# Fitting an antibody to 8-oxo-dGTP diphosphatase

How do you bind a surface where aromatic rings lie among both acidic and basic side chains? Covering the rings is generally favorable, but any charge that loses its water along the way needs a new partner. Here an antibody Fv faces that problem on 8-oxo-dGTP diphosphatase from Desulfovibrionaceae. Every structure and outcome below comes from computation, not from an experiment.

Target sequence: MTRRIPIPVVAGIIWKEGQFLCAERPQGKDYAGWWEFPGGKVEKNESLGNALVRELQEELGITPTRFDFWIEKIVDYPEYTVKLHFFDIWEFTGEVTSLENQRFDWFNLTALVNVKFLPVNYKILEMLQTRELRSNT

Starting design: VH: QVQLVESGGGVVQPGRSLRLSCAASGFTVSDAGMHWVRQAPGKGLEWVAVIAAGNDKTYSVDSVKGRFTISRDNSKNTLFLQMNSLRAEDTAVYYCAKISVDPFNPKPRAVWGQGTTVTVSS VL: QSVLTQPPSVSAAPGQKVTISCSGSSSNDGLWVISWYQQLPGTAPKLLIYDVSTRASGIPDRFSGSKSGTSTTLGITGLQTGDEADYYCGTFDEDAFAYVFGGGTKLTVL

Here is the predicted structure of the unmutated complex.
């Protein structure tokens, strides 16, 4: 039995003033109008931290300067397995700019009622809400 | 050119076995998630089983668990469905399919064979 | 486990537009990417739309797909008699590691 190697992916929860930044899938793409955390695939011989910095520079024009690993999630598909790595990004330089024709907006965990996130993110958002509630106690 | 050709269908009595084959060309079968899908006369499509790329992880619909086994022979680029303890309700056209889902990047997508007919009757 | 619900049939006259809905369960589990398949009488299914809204090669632009919440819609404009077929939506349920088809919609062009 051959075991396949998960494709590593990084994603950032970018914090500013108690809100986090998400990207909207652009018009003309699948799930247009649905929201996700910024990030992307880790390249060959690239560390998770370097991938995070590179992806956010490419997508948003920002450079993360203080960030911590939070959690990982493995997702299986028939063609491949993905290992998602979520980071909290506390500080960054640069101004958020849409470099890949994506809309970006800042969200509050308490105001997500009519915001549609990609299905893979719902469990992450639930865990994030629980985590933030505990931090406020 | 990507092609899938099913074979091995036929008329069999209940309780007997059949092995379906799906010869693939134009791609390497071990690089793709491969599926069997069936369609009973006058009915809709029913997914039967999947075998994952690379690691041979398999899943099947509950109605066939313990009776049907999906497998592949990478040296022959061929997918199989071993069907044991056949029942009348297994009567269907059986399709081999390469069905791709990529939530991160678009990919070519679904290719279907033309199907092979299995009839289970006494 | 995800369930995809389609109307059992739709009909319209040549030249008109129809839509075919595909609705998931009230939960968002496993409904990442929806594909649409056309099955002409006596033939194998054929991919029409993948990744919700992307047309497969050779599919005319009068076929379209869109999504709102857990509901996905196939739209067909300029209906032709050759469009009479069964239409299925499908998706991979990652939690169950299983592919799921809707029950199918029979399109009649009158």
């Amino acid at each position: 039995m051959t075991r396949r190697i998960p494709i590593p992916v990084v994603a950032g929860i970018i914090w500013k003033e108690g809100q986090f930044l998400c990207a909207e899938r652009p018009q003309g793409k699948d799930y247009a109008g649905w929201w996700e955390f910024p990030g992307g695939k880790v390249e060959k011989n690239e560390s998770l931290g370097n991938a995070l910095v590179r992806e956010l520079q490419e997508e948003l024009g920002i450079t993360p300067t203080r960030f911590d690993f939070w959690i990982e999630k493995i997702v299986d598909y028939p063609e491949y397995t993905v290992k998602l790595h979520f980071f909290d990004i506390w500080e960054f330089t640069g101004e958020v700019t849409s470099l890949e024709n994506q809309r970006f907006d800042w969200f509050n965990l308490t105001a997500l009622v009519n915001v549609k996130f990609l299905p893979v993110n719902y469990k992450i958002l639930e865990m994030l809400q629980t985590r933030e509630l505990r931090s406020n106690t | 050119q990507v092609q899938l050709v099913e074979s091995g269908g036929g008329v069999v009595q209940p309780g007997r076995s059949l092995r379906l084959s799906c010869a693939a060309s134009g791609f390497t079968v071990s690089d793709a998630g491969m599926h069997w899908v069936r369609q009973a006369p006058g009915k809709g499509l029913e997914w039967v089983a999947v075998i994952a790329a690379g690691n041979d992880k398999t899943y099947s619909v509950d109605s066939v668990k313990g009776r049907f086994t999906i497998s592949r022979d990478n040296s022959k680029n061929t997918l199989f469905l071993q069907m044991n303890s056949l029942r009348a309700e297994d009567t269907a056209v059986y399709y081999c399919a390469k069905i791709s889902v990529d939530p991160f990047n678009p990919k070519p997508r679904a290719v279907w064979g033309q199907g092979t007919t299995v009839t289970v009757s006494s | 486990q995800s369930v995809l619900t389609q109307p059992p049939s739709v009909s319209a006259a040549p030249g008109q537009k129809v839509t075919i809905s595909c609705s998931g369960s009230s939960s968002n589990d496993g409904l990442w990417v929806i594909s649409w398949y056309q099955q002409l009488p006596g033939t194998a299914p054929k991919l029409l739309i993948y990744d919700v809204s992307t047309r497969a090669s050779g599919i005319p632009d009068r076929f379209s797909g869109s999504k709102s919440g857990t509901s996905t819609t196939l739209g067909i404009t300029g209906l032709q008699t050759g469009d009479e077929a069964d239409y299925y939506c499908g998706t991979f349920d990652e939690d169950a590691f299983a592919y799921v088809f809707g029950g199918g919609t029979k399109l009649t062009v009158l």

Numbering runs sequentially along each chain and follows no antibody scheme. Binder residues are marked heavy or light, and each variant is compared with the working design, the best one so far.

## 1. Heavy Ala52Leu and heavy Phe104Met

These residues sit in CDR-H2 and CDR-H3. The starting design cannot be placed reliably on the target, so their contacts are unknown. Is this variant worth synthesizing for tighter binding?

Prediction: No, it probably binds worse. Its placement is also uncertain, and neither mutation can be blamed alone.

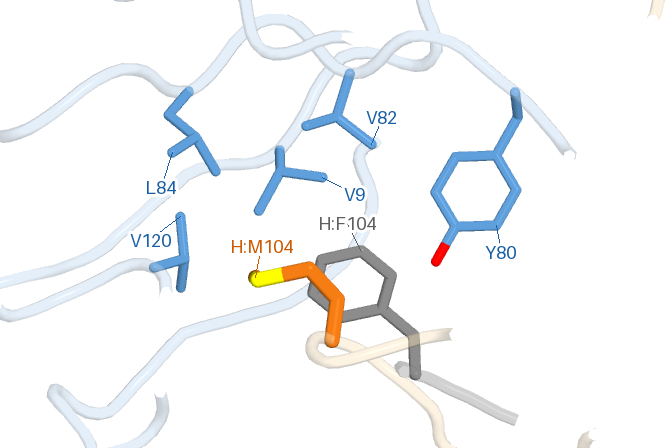
Heavy Phe104Met, with the old side chain gray, the new one orange, and target residues including Val9, Tyr80 and Val82 blue. Throughout, dashed lines are the polar contacts of just the one model drawn; some don't hold up in repeat predictions, and the text doesn't count them.

## 2. Light Phe97Asn

A small amide replaces a CDR-L3 ring whose contacts are still unknown. What does this do to binding?

Prediction: It weakens binding, so the starting design stays. Losing nonpolar surface may matter, but there are no dependable contacts to explain the result.

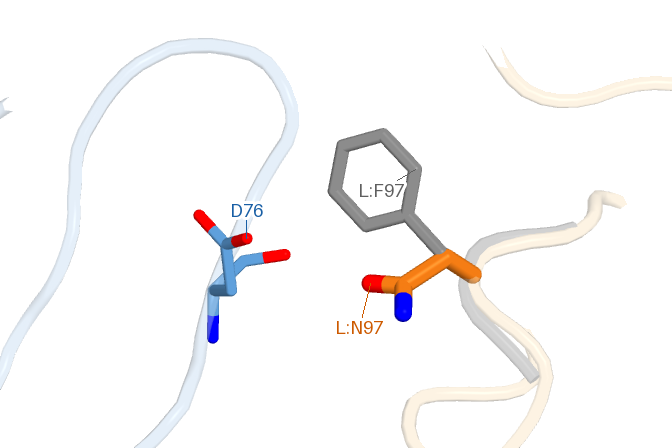
Light Phe97Asn with target Asp76, the old binder superimposed on the new pose.

## 3. Heavy Asn55Asp and light Val52Asp

CDR-H2 and CDR-L2 each receive an acid at a position with no established partner. Is the interaction likely to be reinforced?

Prediction: Yes, likely reinforced, and both mutations enter the working design. The complex now has a credible arrangement, with heavy Asp55 against target Arg3 and light Asp52 against target Trp34. An acid plausibly suits the target's basic N-terminal stretch, although the two contributions cannot be separated.

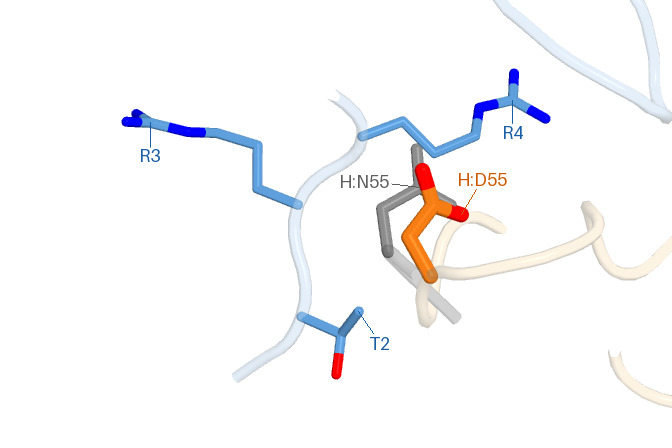
Heavy Asn55Asp with target Thr2, Arg3 and Arg4.

## 4. Heavy Pro103Asp

This CDR-H3 proline rests against target Tyr77 and Tyr80. Does aspartate improve on the working design?

Prediction: No, binding declines sharply. The variant has no well-defined position on the target. Proline probably both shapes the loop and gives the tyrosines a nonpolar surface, and aspartate is suited to neither job.

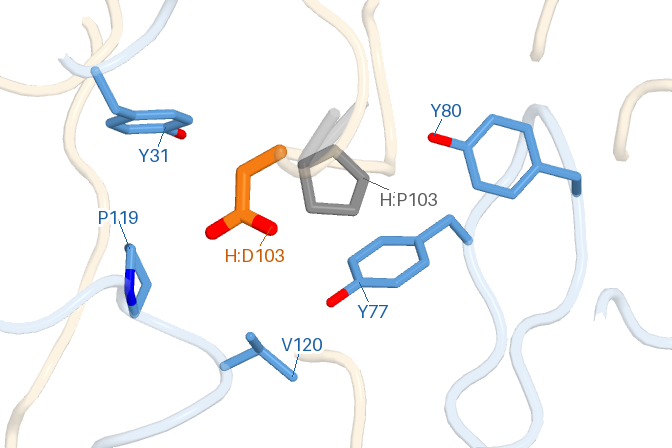
Heavy Pro103Asp, overlaid on the earlier design's pose, with target Tyr31, Tyr77 and Tyr80.

## 5. Heavy Phe104Leu

The next CDR-H3 residue lays its ring against target Tyr80 and Val82. Does leucine make a stronger binder or a weaker one?

Prediction: Neither; it binds about equally, and phenylalanine stays. Leucine keeps both partners and also meets target Lys41. Elsewhere, heavy Lys107 gains a backbone hydrogen bond to target Asp30, while heavy Gly33 loses one to target Glu79. Nonpolar bulk seems to suffice here, even without a ring.

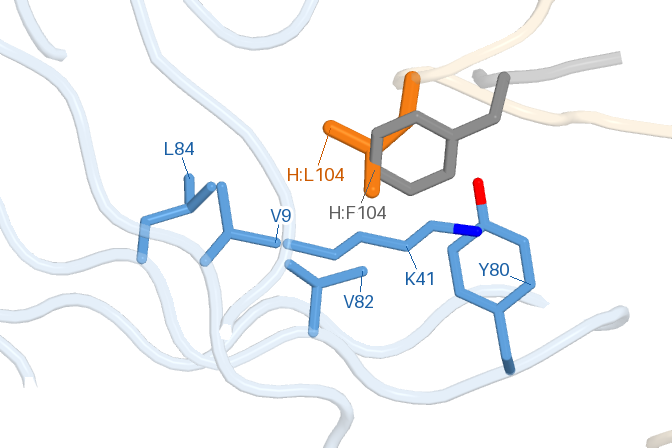
Heavy Phe104Leu with target Lys41, Tyr80 and Val82.

## 6. Heavy Val50Phe

In CDR-H2, this valine touches target Pro78. If you want tighter binding, is the phenylalanine variant worth making?

Prediction: No, it probably binds worse. Its contacts cannot be assigned reliably, but the ring may be too large for the space that valine fills.

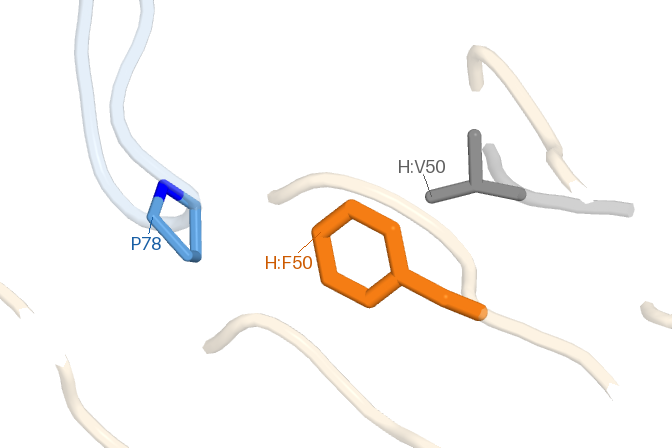
Heavy Val50Phe with target Pro78.

## 7. Heavy Phe104Arg

Arginine replaces the CDR-H3 ring that contacts target Tyr80 and Val82. What happens to binding?

Prediction: It weakens. The antibody's placement becomes uncertain. Since leucine is tolerated, the likely difficulty is the cost of bringing a charge into largely nonpolar surroundings.

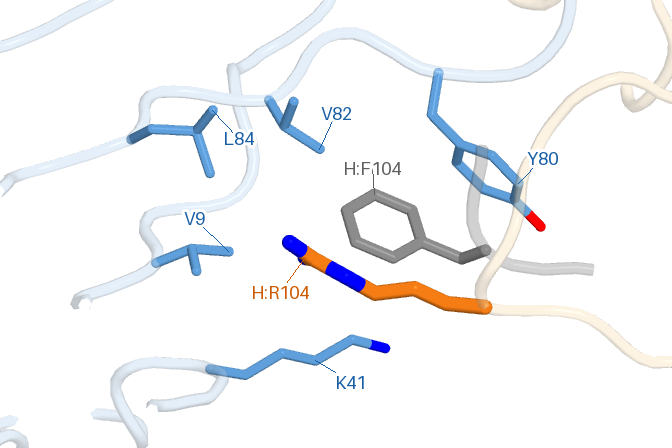
Heavy Phe104Arg with target Val9, Lys41, Tyr80 and Val82.

## 8. Light Val33Asp

This CDR-L1 valine leans on target Pro119. Is aspartate likely to reinforce the interaction?

Prediction: No, it likely undermines it. No trustworthy arrangement emerges. A proline ring offers a carboxylate no hydrogen bond, so aspartate would presumably shed water without compensation.

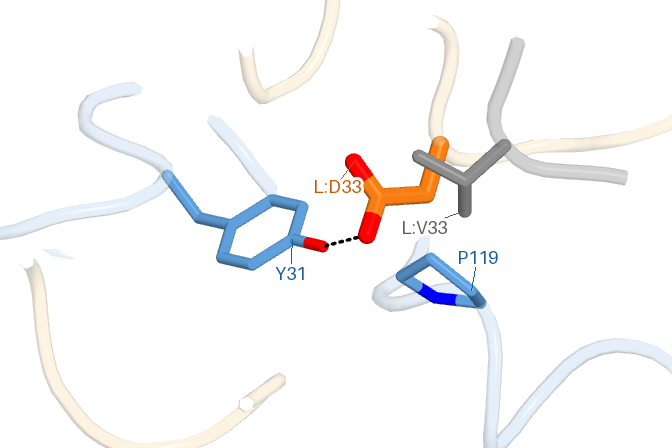
Light Val33Asp with target Tyr31 and Pro119.

## 9. Heavy Gly33Leu

The backbone of this CDR-H1 glycine hydrogen-bonds to target Glu79. Compared with the working design, does the leucine version bind better?

Prediction: No, binding falls steeply. The variant cannot be positioned with confidence. Where the backbone comes this close to the target, there may be no room for a bulky side chain.

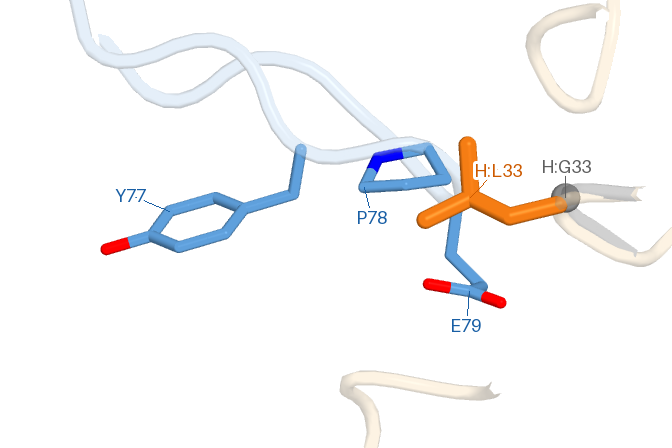
Heavy Gly33Leu, overlaid on the earlier design's pose, with target Tyr77, Pro78 and Glu79.

## 10. Heavy Asn105Ser

This CDR-H3 asparagine only grazes target Asp30. Which better describes the serine variant, a stronger binder or a weaker one?

Prediction: A stronger binder, and it becomes the working design. Serine itself just brushes target Asp30, Lys41 and Tyr80. Elsewhere, heavy Ala52 meets target Pro78, heavy Asp102 meets target Tyr77, and the heavy Val101 backbone hydrogen-bonds to target Tyr31.

Other contacts disappear, including the bond from heavy Gly33 to target Glu79. The smaller residue may let the loop resettle, but no single contact explains the gain.

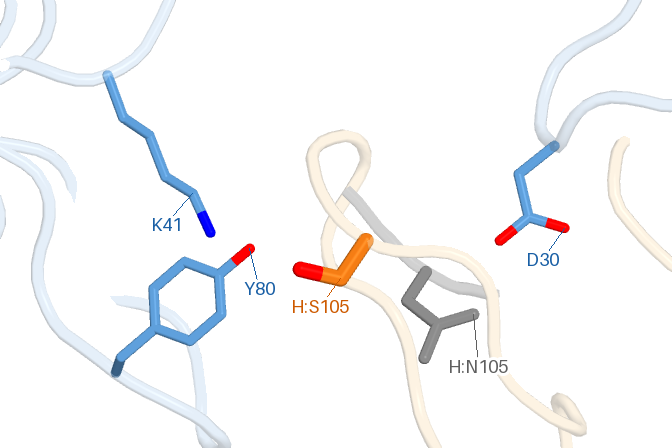
Heavy Asn105Ser with target Asp30, Lys41 and Tyr80.

## 11. Heavy Asp102Gly

This CDR-H3 aspartate touches target Tyr77, hydrogen-bonds to target Tyr80, and lies against the similarly charged target Glu79. Is a variant without the side chain worth synthesizing?

Prediction: Yes, it likely binds more tightly, and the mutation is carried forward. The glycine backbone hydrogen-bonds to target Tyr31 and Tyr80. Target Glu79 gains a salt bridge with heavy Lys98 and a hydrogen bond from heavy Ser100.

Relief of charge repulsion is a plausible cause. The gains apparently outweigh losing the salt bridge from heavy Lys57 to target Asp76 and the backbone bonds from heavy Val101 to target Tyr31 and Glu79.

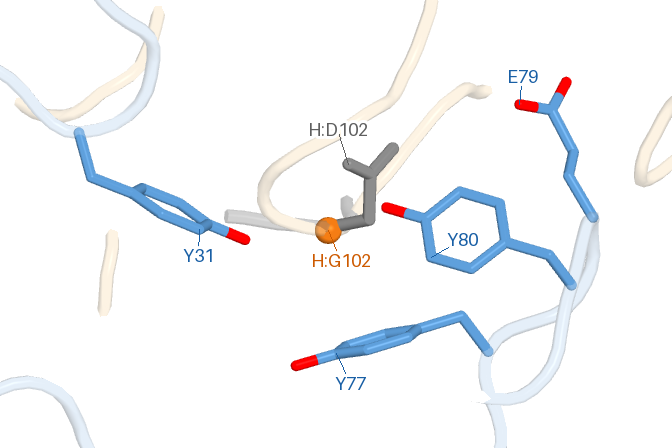
Heavy Asp102Gly with target Tyr31, Tyr77, Glu79 and Tyr80.

## 12. Heavy Gly33Asp

The CDR-H1 glycine now makes only faint contact with target Pro78 and Glu79. What does aspartate do to binding?

Prediction: It weakens binding greatly. The geometry of the complex becomes unreliable. Repulsion from target Glu79 may contribute, but uncharged leucine is also very costly here, so lack of space better fits both results.

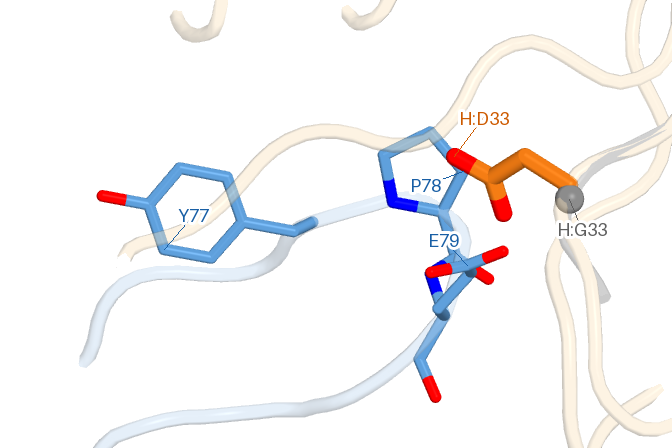
Heavy Gly33Asp, overlaid on the earlier design's pose, with target Tyr77, Pro78 and Glu79.

## 13. Heavy Ala52Arg

This small CDR-H2 residue sits against target Pro78. Is arginine likely to reinforce the interaction?

Prediction: Yes, and by a large margin, so it joins the working design. Arginine lies along target Asp76 and forms a salt bridge with it, while light Asp51 gains a backbone hydrogen bond to target Trp34. Pairing with the target's acid probably more than repays the cost of approaching positively charged target Arg4.

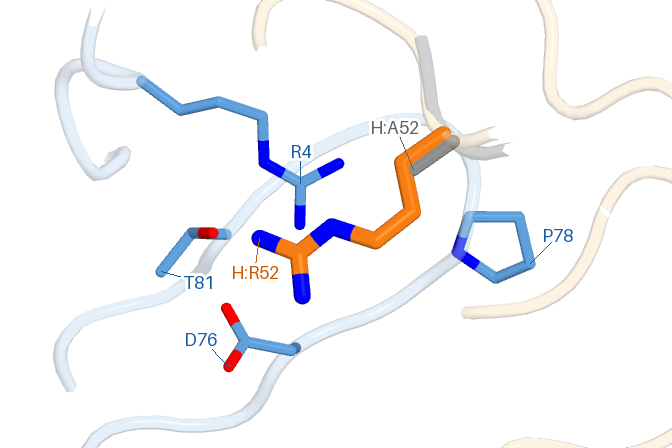
Heavy Ala52Arg with target Arg4, Asp76 and Pro78.

## 14. Heavy Ser100Gly

This CDR-H3 serine hydrogen-bonds to target Glu79. Does glycine improve binding over the working design?

Prediction: No, binding declines, and serine stays. Glycine scarcely reaches target Glu79, which suggests that the hydroxyl helps satisfy this acid at the interface.

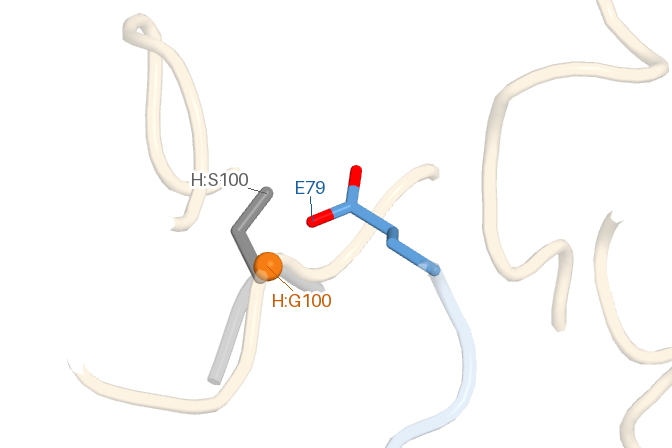
Heavy Ser100Gly with target Glu79.

## What this target wants from a binder

The best design is variant 13, which carries heavy Ala52Arg, Asn55Asp, Asp102Gly and Asn105Ser together with light Val52Asp. Its interface is modelled with confidence, and it is predicted to bind far better than the starting design.

Final design: VH: QVQLVESGGGVVQPGRSLRLSCAASGFTVSDAGMHWVRQAPGKGLEWVAVIRAGDDKTYSVDSVKGRFTISRDNSKNTLFLQMNSLRAEDTAVYYCAKISVGPFSPKPRAVWGQGTTVTVSS VL: QSVLTQPPSVSAAPGQKVTISCSGSSSNDGLWVISWYQQLPGTAPKLLIYDDSTRASGIPDRFSGSKSGTSTTLGITGLQTGDEADYYCGTFDEDAFAYVFGGGTKLTVL

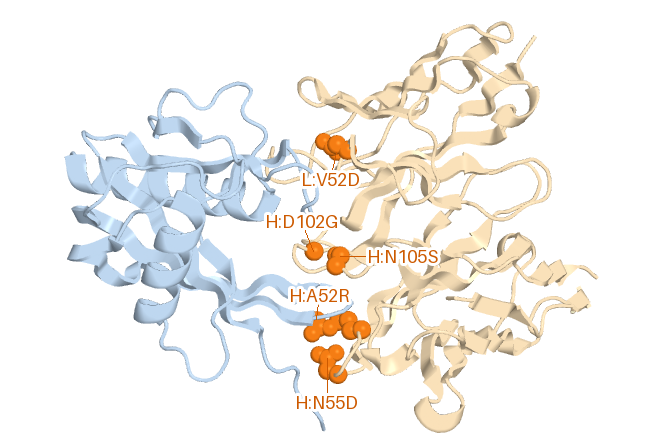
The final complex, with the target pale blue, the binder pale orange, and side chains that differ from the start as orange spheres.

The predictions favor nonpolar side chains against the target's rings. Heavy Pro103 lies among target Tyr31, Tyr77 and Tyr80, and heavy position 104 takes phenylalanine or leucine beside target Tyr80 and Val82. Light Val33 covers target Tyr31, Trp34 and Pro119, while light Phe97 meets target Tyr77 and Pro78.

They also favor partners for the target's charges. Heavy Arg52 pairs with target Asp76, heavy Lys98 and Ser100 with target Glu79, and heavy Lys107 and Arg109 with target Asp30. Heavy Asp55 and light Asp52, tested only together, end up beside target Arg4 and Lys116, respectively.

Small residues are preferred where the loops approach the target: glycine at heavy 33 and 102, and serine at heavy 105. The predictions argue against acids beside target Glu79, charges at the nonpolar contacts of heavy 103, heavy 104 and light 33, and added bulk at heavy 33 or 50.